Nanobody substitutions on a helical face of integrase

An aspartate sits on a helix of our target, integrase, holding its negative charge right beside a patch of leucine and phenylalanine side chains. A binder that covers this face has to accommodate both kinds of chemistry, and ours is a nanobody of 122 residues.

Here is the target: MAKSKMFLGHKNKTQWNVSLWINNDESLYRLAQDFIAANTNRNDAARHMMLFLEQTGQDKTPDGFKYSTTAIRAAMVGM

And here is the starting nanobody: QVQLQESGGGLVQPGGSLRLSCAASGYTVDYYMLNWVRQAPGEGREWVSGIYNSRGNTYYADSVKGRFTIARDNVKNTLYLLMDSLKSDDTAVYYCARTDIIIELNTLVAYWGQGTQVTVSS

The two are predicted to dock like this:
Amino acid sequence: MAKSKMFLGHKNKTQWNVSLWINNDESLYRLAQDFIAANTNRNDAARHMMLFLEQTGQDKTPDGFKYSTTAIRAAMVGM
Amino acid sequence: QVQLQESGGGLVQPGGSLRLSCAASGYTVDYYMLNWVRQAPGEGREWVSGIYNSRGNTYYADSVKGRFTIARDNVKNTLYLLMDSLKSDDTAVYYCARTDIIIELNTLVAYWGQGTQVTVSS
């Protein structure tokens, strides 16, 4: 079932909040850049960043939204 | 066999300083990250600081920025956490962790040390 509703220019609130933090928090932004540099494509970069955040106990944004590979990948567009 | 061993923990007064060490042994891979993660009694794990091996970029949780410094000695194969201006909330077991990115298998492998206790009390 396709989802067509947008939230502040994103597919849902989770993608909005994940993108907000990754693109505006210096540590998360630099971390995302390093995963992009270490991987051949954005899909793998996002998946590895998701696994890293889980392994280190950082599974939610400071606002309490759960990270996901899909949300992280969307946040990485244009990086 | 990758092995990580933390040391340097102890009891300090608020405002004090400590230097944690993590001695690493075993094979290396092309892409990996080194991290400090802490766990206070009754709490979940909290990521503290990290360094990415290929670029040397350092990362800090907001709660420790300006007070903690992560550093690496590649000759001694040792990771450090220099902790200044310690507060009671910094009381925790501090773990050294290494996360390898295995590109050929499209996966991550994590290694953890046993932890070293840091206690900050007046």
């Amino acid at each position: 079932m396709a989802k067509s509703k947008m939230f502040l220019g994103h597919k849902n609130k989770t993608q909005w909040n994940v993108s907000l933090w990754i693109n505006n928090d210096e540590s998360l932004y630099r971390l995302a850049q390093d995963f992009i540099a270490a991987n051949t494509n954005r899909n793998d970069a996002a998946r590895h960043m998701m696994l890293f955040l889980e392994q280190t106990g950082q599974d939610k944004t400071p606002d309490g939204f759960k990270y996901s590979t899909t949300a992280i990948r969307a946040a990485m567009v244009g990086m | 066999q990758v092995q990580l061993q933390e040391s340097g923990g102890g009891l300090v007064q608020p405002g004090g300083s400590l230097r944690l060490s993590c001695a690493a042994s075993g094979y290396t891979v092309d892409y990996y990250m080194l991290n400090w993660v802490r766990q206070a009694p009754g709490e979940g794990r909290e990521w503290v600081s990290g360094i990415y091996n290929s670029r040397g970029n350092t990362y800090y949780a907001d709660s420790v920025k300006g007070r903690f410094t992560i550093a690496r000695d590649n000759v001694k194969n040792t990771l450090y956490l220099l902790m200044d201006s310690l507060k009671s909330d910094d009381t925790a077991v501090y773990y050294c962790a290494r996360t390898d990115i295995i590109i050929e298998l499209n996966t991550l492998v994590a290694y953890w040390g046993q932890g070293t206790q840091v206690t900050v009390s007046s």

Numbering runs sequentially along each chain and follows no antibody scheme. Every structure and outcome here is computed, so however reasonable the effects look, they remain predictions.

At the outset, the binder's CDR2 loop surrounds that aspartate, target Asp34. Met33 in CDR1 rests on the hydrophobic patch, while CDR3 reaches target Arg47 and His48. We compare each candidate with the template, meaning the best design so far, and keep its substitutions only if it scores higher.

1. We begin with R55L in CDR2, and predicted binding is weaker. Arg55 forms a salt bridge with target Asp34, which leucine cannot do. That loss may be the reason, but the candidate has no reliably modelled position on the target, so we cannot say what the leucine touches.

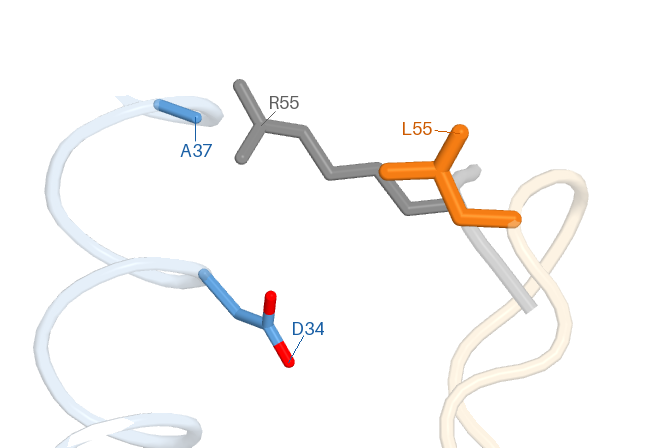
R55L is shown near target Asp34 and Ala37, with the old side chain gray, the new one orange and target residues blue. These views use one predicted model apiece and draw its polar contacts as dashes; the text counts only contacts that most of the models share.

2. Next comes M33I+I103R, which scores far above the template and takes its place. Ile33 keeps methionine's packing against target Phe35 and Phe52 but lets go of Leu31. In CDR3, where Ile103 only grazes target Ala38, arginine hydrogen-bonds to the backbone of Ala37 and Ala38 and rests against Ala38 and Thr40. Binder Ile101 also gains contact with Ala38. Either substitution could be responsible.

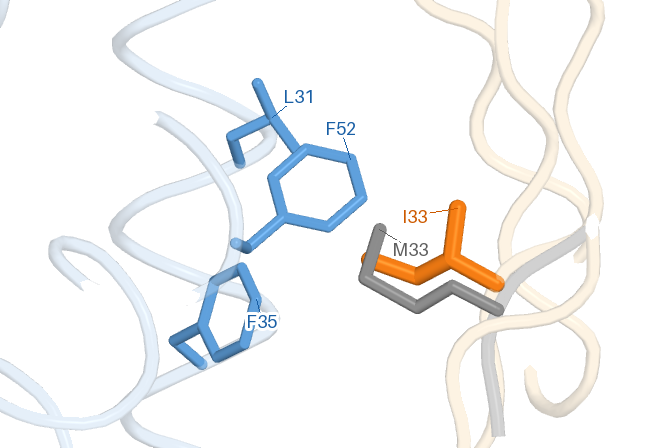
M33I is shown with target Leu31, Phe35 and Phe52.

3. With R55S, the modelled interface improves. The salt bridge to target Asp34 becomes a hydrogen bond from serine, while binder Val37 slips off target Thr56. So a positive charge appears unnecessary here, and a small polar group may fit beside the aspartate more comfortably. Ser55 joins the template.

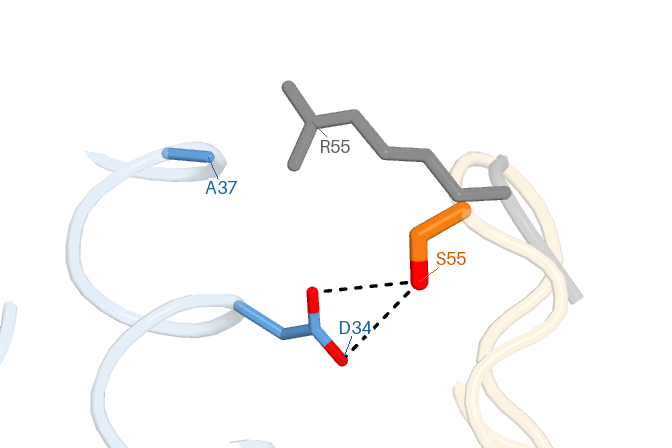
R55S appears beside target Asp34 and Ala37.

4. Now take Y31F in CDR1, which scores level with the template. Both rings lie against target Ala38, suggesting that the hydroxyl adds little in this setting. We keep the tyrosine.

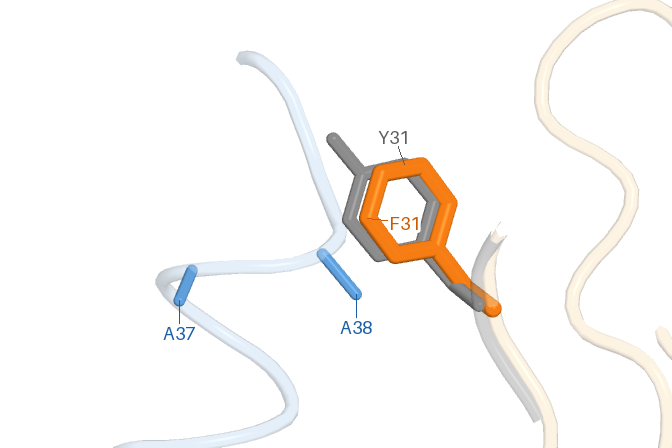
Y31F is drawn with target Ala37 and Ala38.

5. When we make Y59H in CDR2, the modelled interface deteriorates. Tyr59 lies across target Ser27, Arg30 and Leu31 and hydrogen-bonds to Asp34. Histidine still touches Arg30 and Leu31 and bonds to the Ser27 backbone, but it loses Asp34, probably for lack of reach. Backbone hydrogen bonds from binder Thr58 and Tyr60 disappear too.

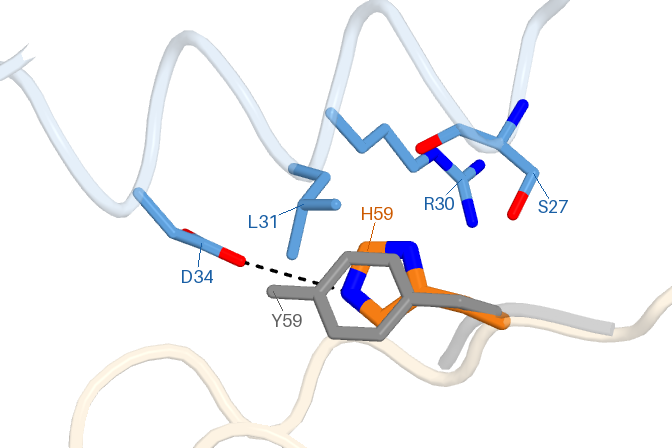
Y59H is seen among target Ser27, Arg30, Leu31 and Asp34.

6. L108E, in CDR3, scores below the template. Glutamate retains leucine's packing against target His48, Leu51 and Phe52, and even adds hydrogen bonds to His48 and the Phe52 backbone, though binder Thr107 loses its backbone bond to His48. Presumably, pulling a charge out of water into this largely hydrophobic spot costs more than the new bonds repay.

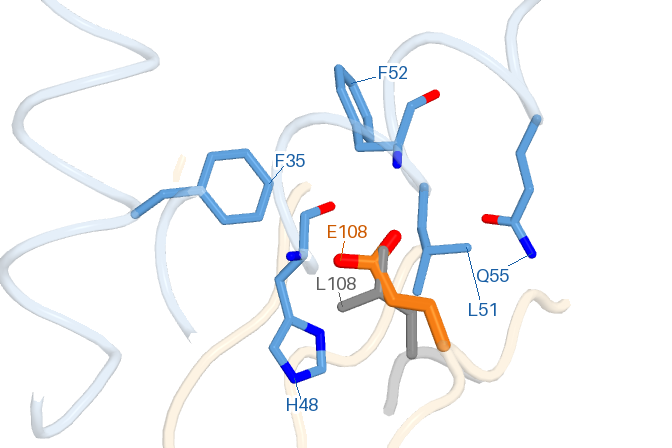
L108E is shown with target Phe35, His48, Leu51, Phe52 and Gln55.

7. R103P leaves predicted binding about the same, and the template stands. Arginine's hydrogen bond to the backbone of target Ala38 gives way to a faint touch from proline. Since arginine seems dispensable, M33I may account for the gain in candidate 2, although removing Ile103 could also have helped.

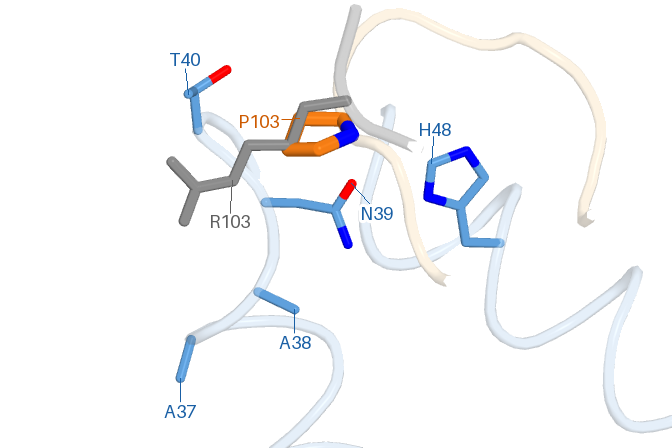
R103P appears near target Ala37, Ala38, Asn39, Thr40 and His48.

8. Combine Y31F+S55I, and predicted binding is weaker. The ring at 31 still meets target Ala38, but Ile55 gives up serine's hydrogen bond to Asp34 and finds no lasting partner. Because Y31F alone is neutral, the isoleucine is the likely cause.

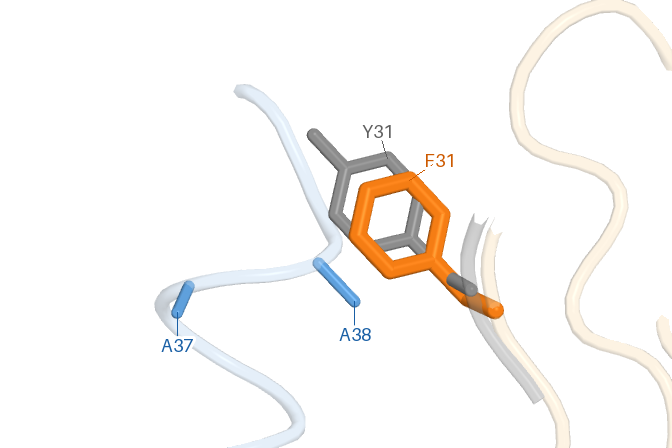
Y31F from this pair is shown beside target Ala37 and Ala38.

9. The pair N57T+N106G scores far below the template. In CDR2, Thr57 still touches target Arg30 but loses asparagine's packing and hydrogen bond with Asp34. In CDR3, Gly106 keeps the backbone bonds to target Arg47 and His48 but has no side chain to bond with them. A salt bridge from binder Lys65 to target Asp25 also goes. With both loops changed, we cannot divide the blame.

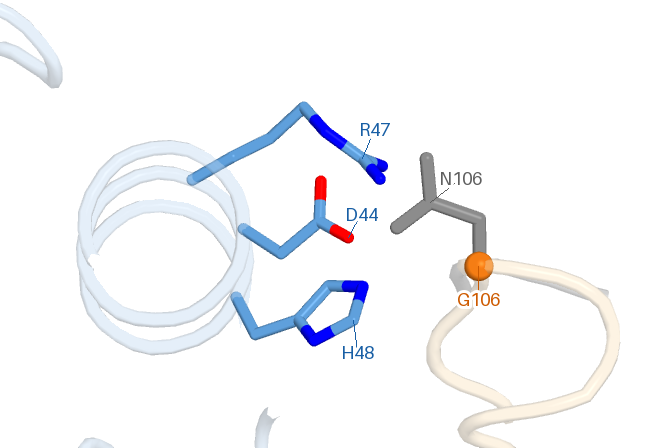
N106G is drawn with target Asp44, Arg47 and His48.

10. For S55I+L108N, the modelled interface comes out about even, so we keep neither substitution. The nanobody shifts on the target. Ile55 trades serine's hydrogen bond for packing against target Asp34, Phe35 and Ala38, while Asn108 retains only Leu51 of leucine's partners. Binder Tyr31 moves from target Ala38 to His48, and binder Asn35 bonds to Gln55. The new arrangement may offset the losses, so this says little about either substitution alone.

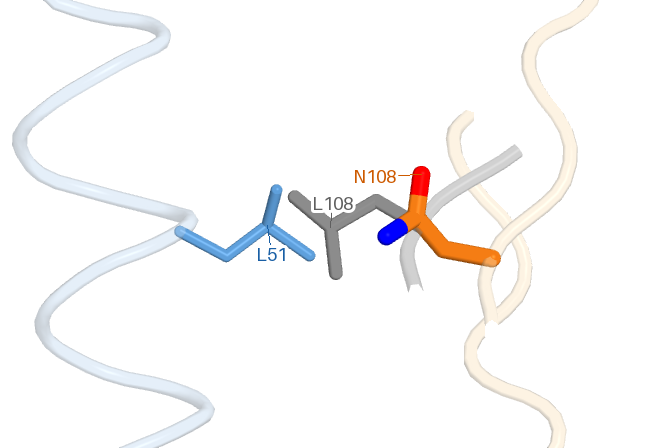
L108N is shown by target Leu51, with the old binder laid onto the new pose.

11. N35Y+N57R roughly ties with the template, which stays. In CDR1, Tyr35 keeps asparagine's contact with target Phe52 and adds Thr56. Arg57 turns the hydrogen bond with Asp34 into a salt bridge, but brings its charge close to target Arg30. Polar contacts from binder Thr58, Tyr60 and Lys65 are lost, so gains and costs plausibly cancel.

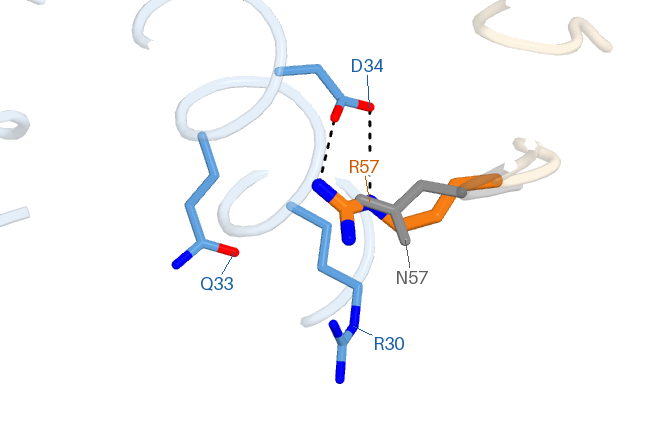
N57R appears with target Arg30, Gln33 and Asp34.

12. With Y52F+N106Y, predicted binding is stronger, and we have a new template. In CDR2, binder Tyr52 touches only target Asp34, whereas phenylalanine also reaches Leu31 and Phe35. Tyr106 lies against target Arg47 and keeps a backbone bond to it, giving up asparagine's other bonds to Arg47 and His48. Binder Tyr31 also gains a hydrogen bond to the target's Ala37 backbone. Better packing may outweigh the lost bonds, though neither substitution is tested alone.

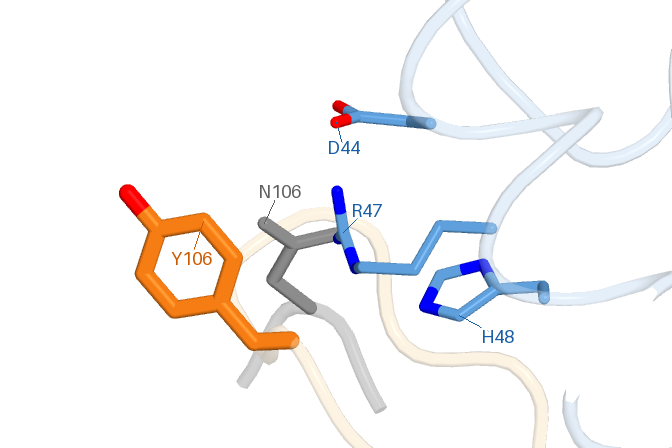
N106Y is seen beside target Asp44, Arg47 and His48.

13. Back in CDR1, Y31A+N35V scores below the template. Alanine loses tyrosine's hydrogen bond and packing with target Ala37 and scarcely reaches Ala38. Val35 meets target Phe52 more fully than asparagine does, and some contacts appear elsewhere. The missing ring is the more natural explanation, but the pair does not isolate it.

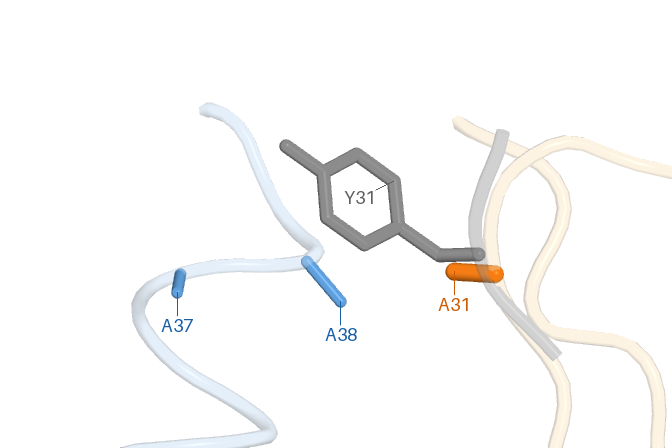
Y31A is shown with target Ala37 and Ala38.

14. On making N57E, we see the modelled interface deteriorate. Glutamate forms a salt bridge with target Arg30 but abandons asparagine's hydrogen bond and packing with Asp34, and binder Tyr31 loses hold of target Ala37. Together with the threonine and arginine variants, this suggests that position 57 does best when it engages the aspartate, which another acid would repel.

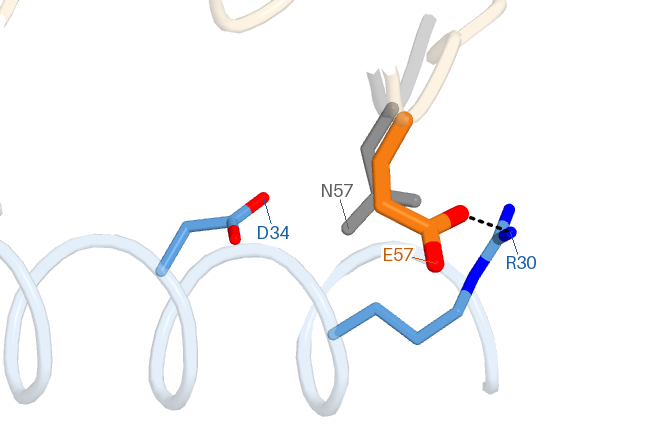
N57E is drawn with target Arg30 and Asp34.

15. L105E, in CDR3, makes no appreciable difference to predicted binding, and leucine stays. Both residues hydrogen-bond to target Arg47 and His48 through their own backbone. That probably explains why the same exchange matters less here than at 108, where the side chain itself lies against the target.

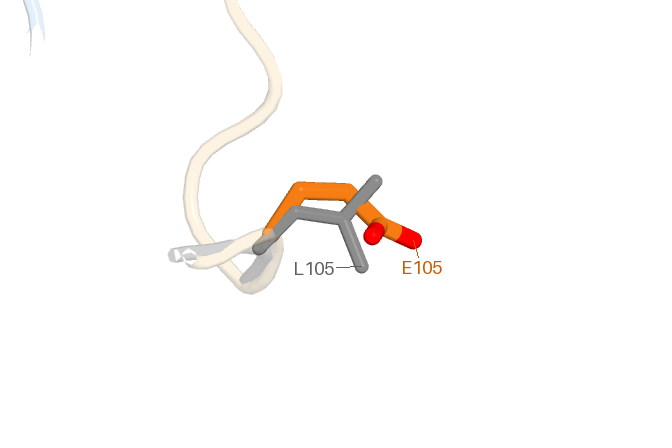
L105E is shown with no target residue near enough to draw.

16. Consider Y106N+T107L, for which predicted binding is weaker. Asn106 still touches target Arg47, but bonds to it through the side chain instead of the backbone. Position 107 is marginal before and after, brushing His48. Farther away, binder Tyr31 loses target Ala37 and binder Phe52 loses target Leu31. The local contacts alone do not clearly explain the result.

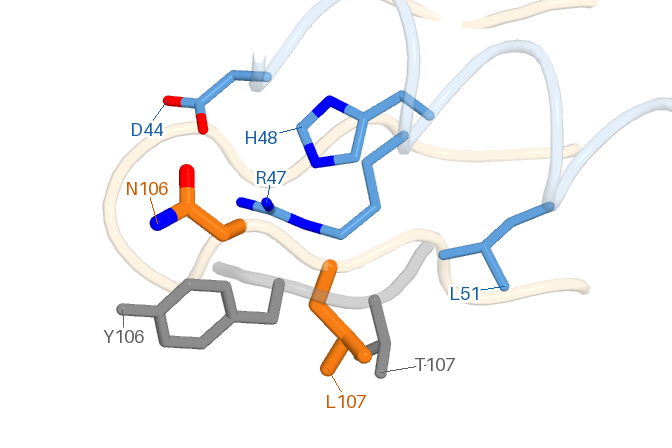
Y106N+T107L appears with target Asp44, Arg47, His48 and Leu51.

17. R103D+Y106W scores on a par with the template and is not carried forward. Asp103 keeps arginine's contact with target Thr40 and adds hydrogen bonds to it, perhaps offset by the nearby negative charge of target Asp44. Trp106 reproduces tyrosine's packing and backbone bond with Arg47, suggesting that either ring can serve.

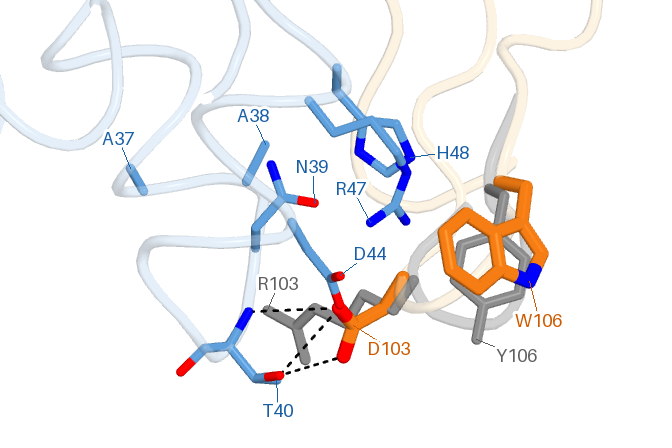
R103D+Y106W is shown among target residues including Thr40, Asp44 and Arg47.

18. With I101T+T107V in CDR3, the modelled interface deteriorates. Ile101 nestles against target Phe35, Ala38 and His48, which the smaller, more polar threonine only skims. Val107 loses threonine's already faint contacts. Along the loop, binder Leu105 drops its backbone bonds to Arg47 and His48, although its neighbours gain contacts. Poorer filling at 101 is a likely cause, though it is not isolated.

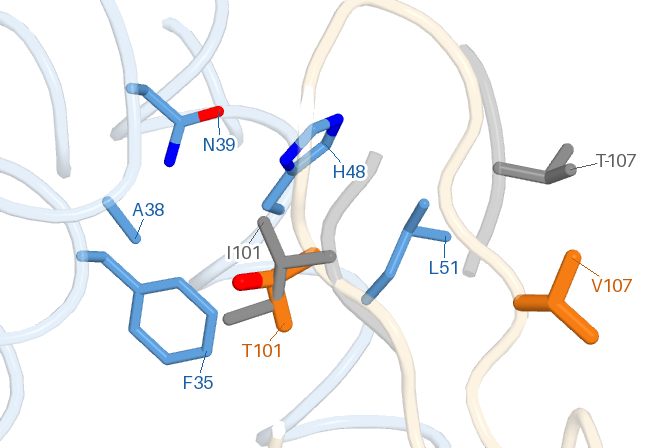
I101T+T107V is drawn with target Phe35, Ala38, Asn39, His48 and Leu51.

19. I33F+F52R gives far weaker predicted binding. In the template, binder Ile33 touches target Phe35 and Phe52, and the binder's own Phe52 touches target Leu31, Asp34 and Phe35. The candidate cannot be placed with confidence, so its contacts are unknown. Extra bulk at 33, a charge against the hydrophobic patch, or both could be responsible.

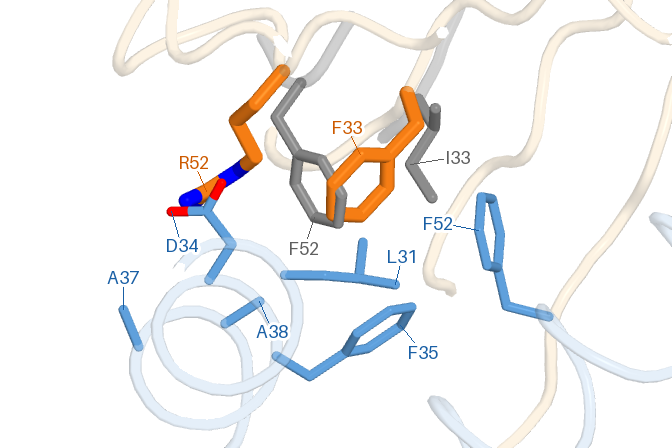
I33F+F52R is seen with target residues including Leu31, Asp34, Phe35 and Phe52.

The best design overall is candidate 12, which carries M33I+Y52F+R55S+I103R+N106Y relative to the start. It scores far above the starting nanobody, and its interface is predicted with confidence.

Here is its sequence: QVQLQESGGGLVQPGGSLRLSCAASGYTVDYYILNWVRQAPGEGREWVSGIFNSSGNTYYADSVKGRFTIARDNVKNTLYLLMDSLKSDDTAVYYCARTDIIRELYTLVAYWGQGTQVTVSS

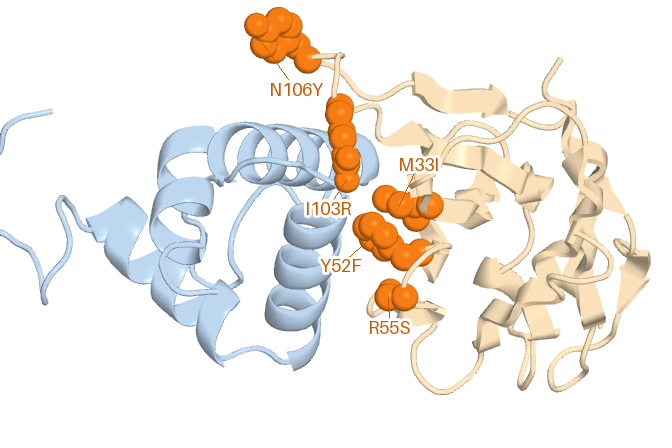
The whole final complex shows the target in pale blue and the binder in pale orange, with side chains that differ from the start as orange spheres.

So what does this target want from a binder? Around target Asp34, the predictions favor hydrogen-bond donors: a small serine at binder position 55, asparagine at 57 and the long reach of tyrosine at 59. Over the neighbouring hydrophobic surface, they favor well-fitted nonpolar side chains, namely binder Ile33, Phe52, Ile101 and Leu108, with framework Trp47 alongside. Aromatic rings appear to suit position 31, against target Ala38, and position 106, against target Arg47. Several of these preferences rest on paired substitutions and are correspondingly less certain.

Binder positions 103 and 105 tolerate the quite different side chains tried there. Elsewhere, the predictions argue against acids at 57 or 108, hydrophobic side chains at 55, shrinking 31 or 101, and combining bulk at 33 with charge at 52. They favor a binder that gives the aspartate polar partners and keeps the patch beside it snugly covered.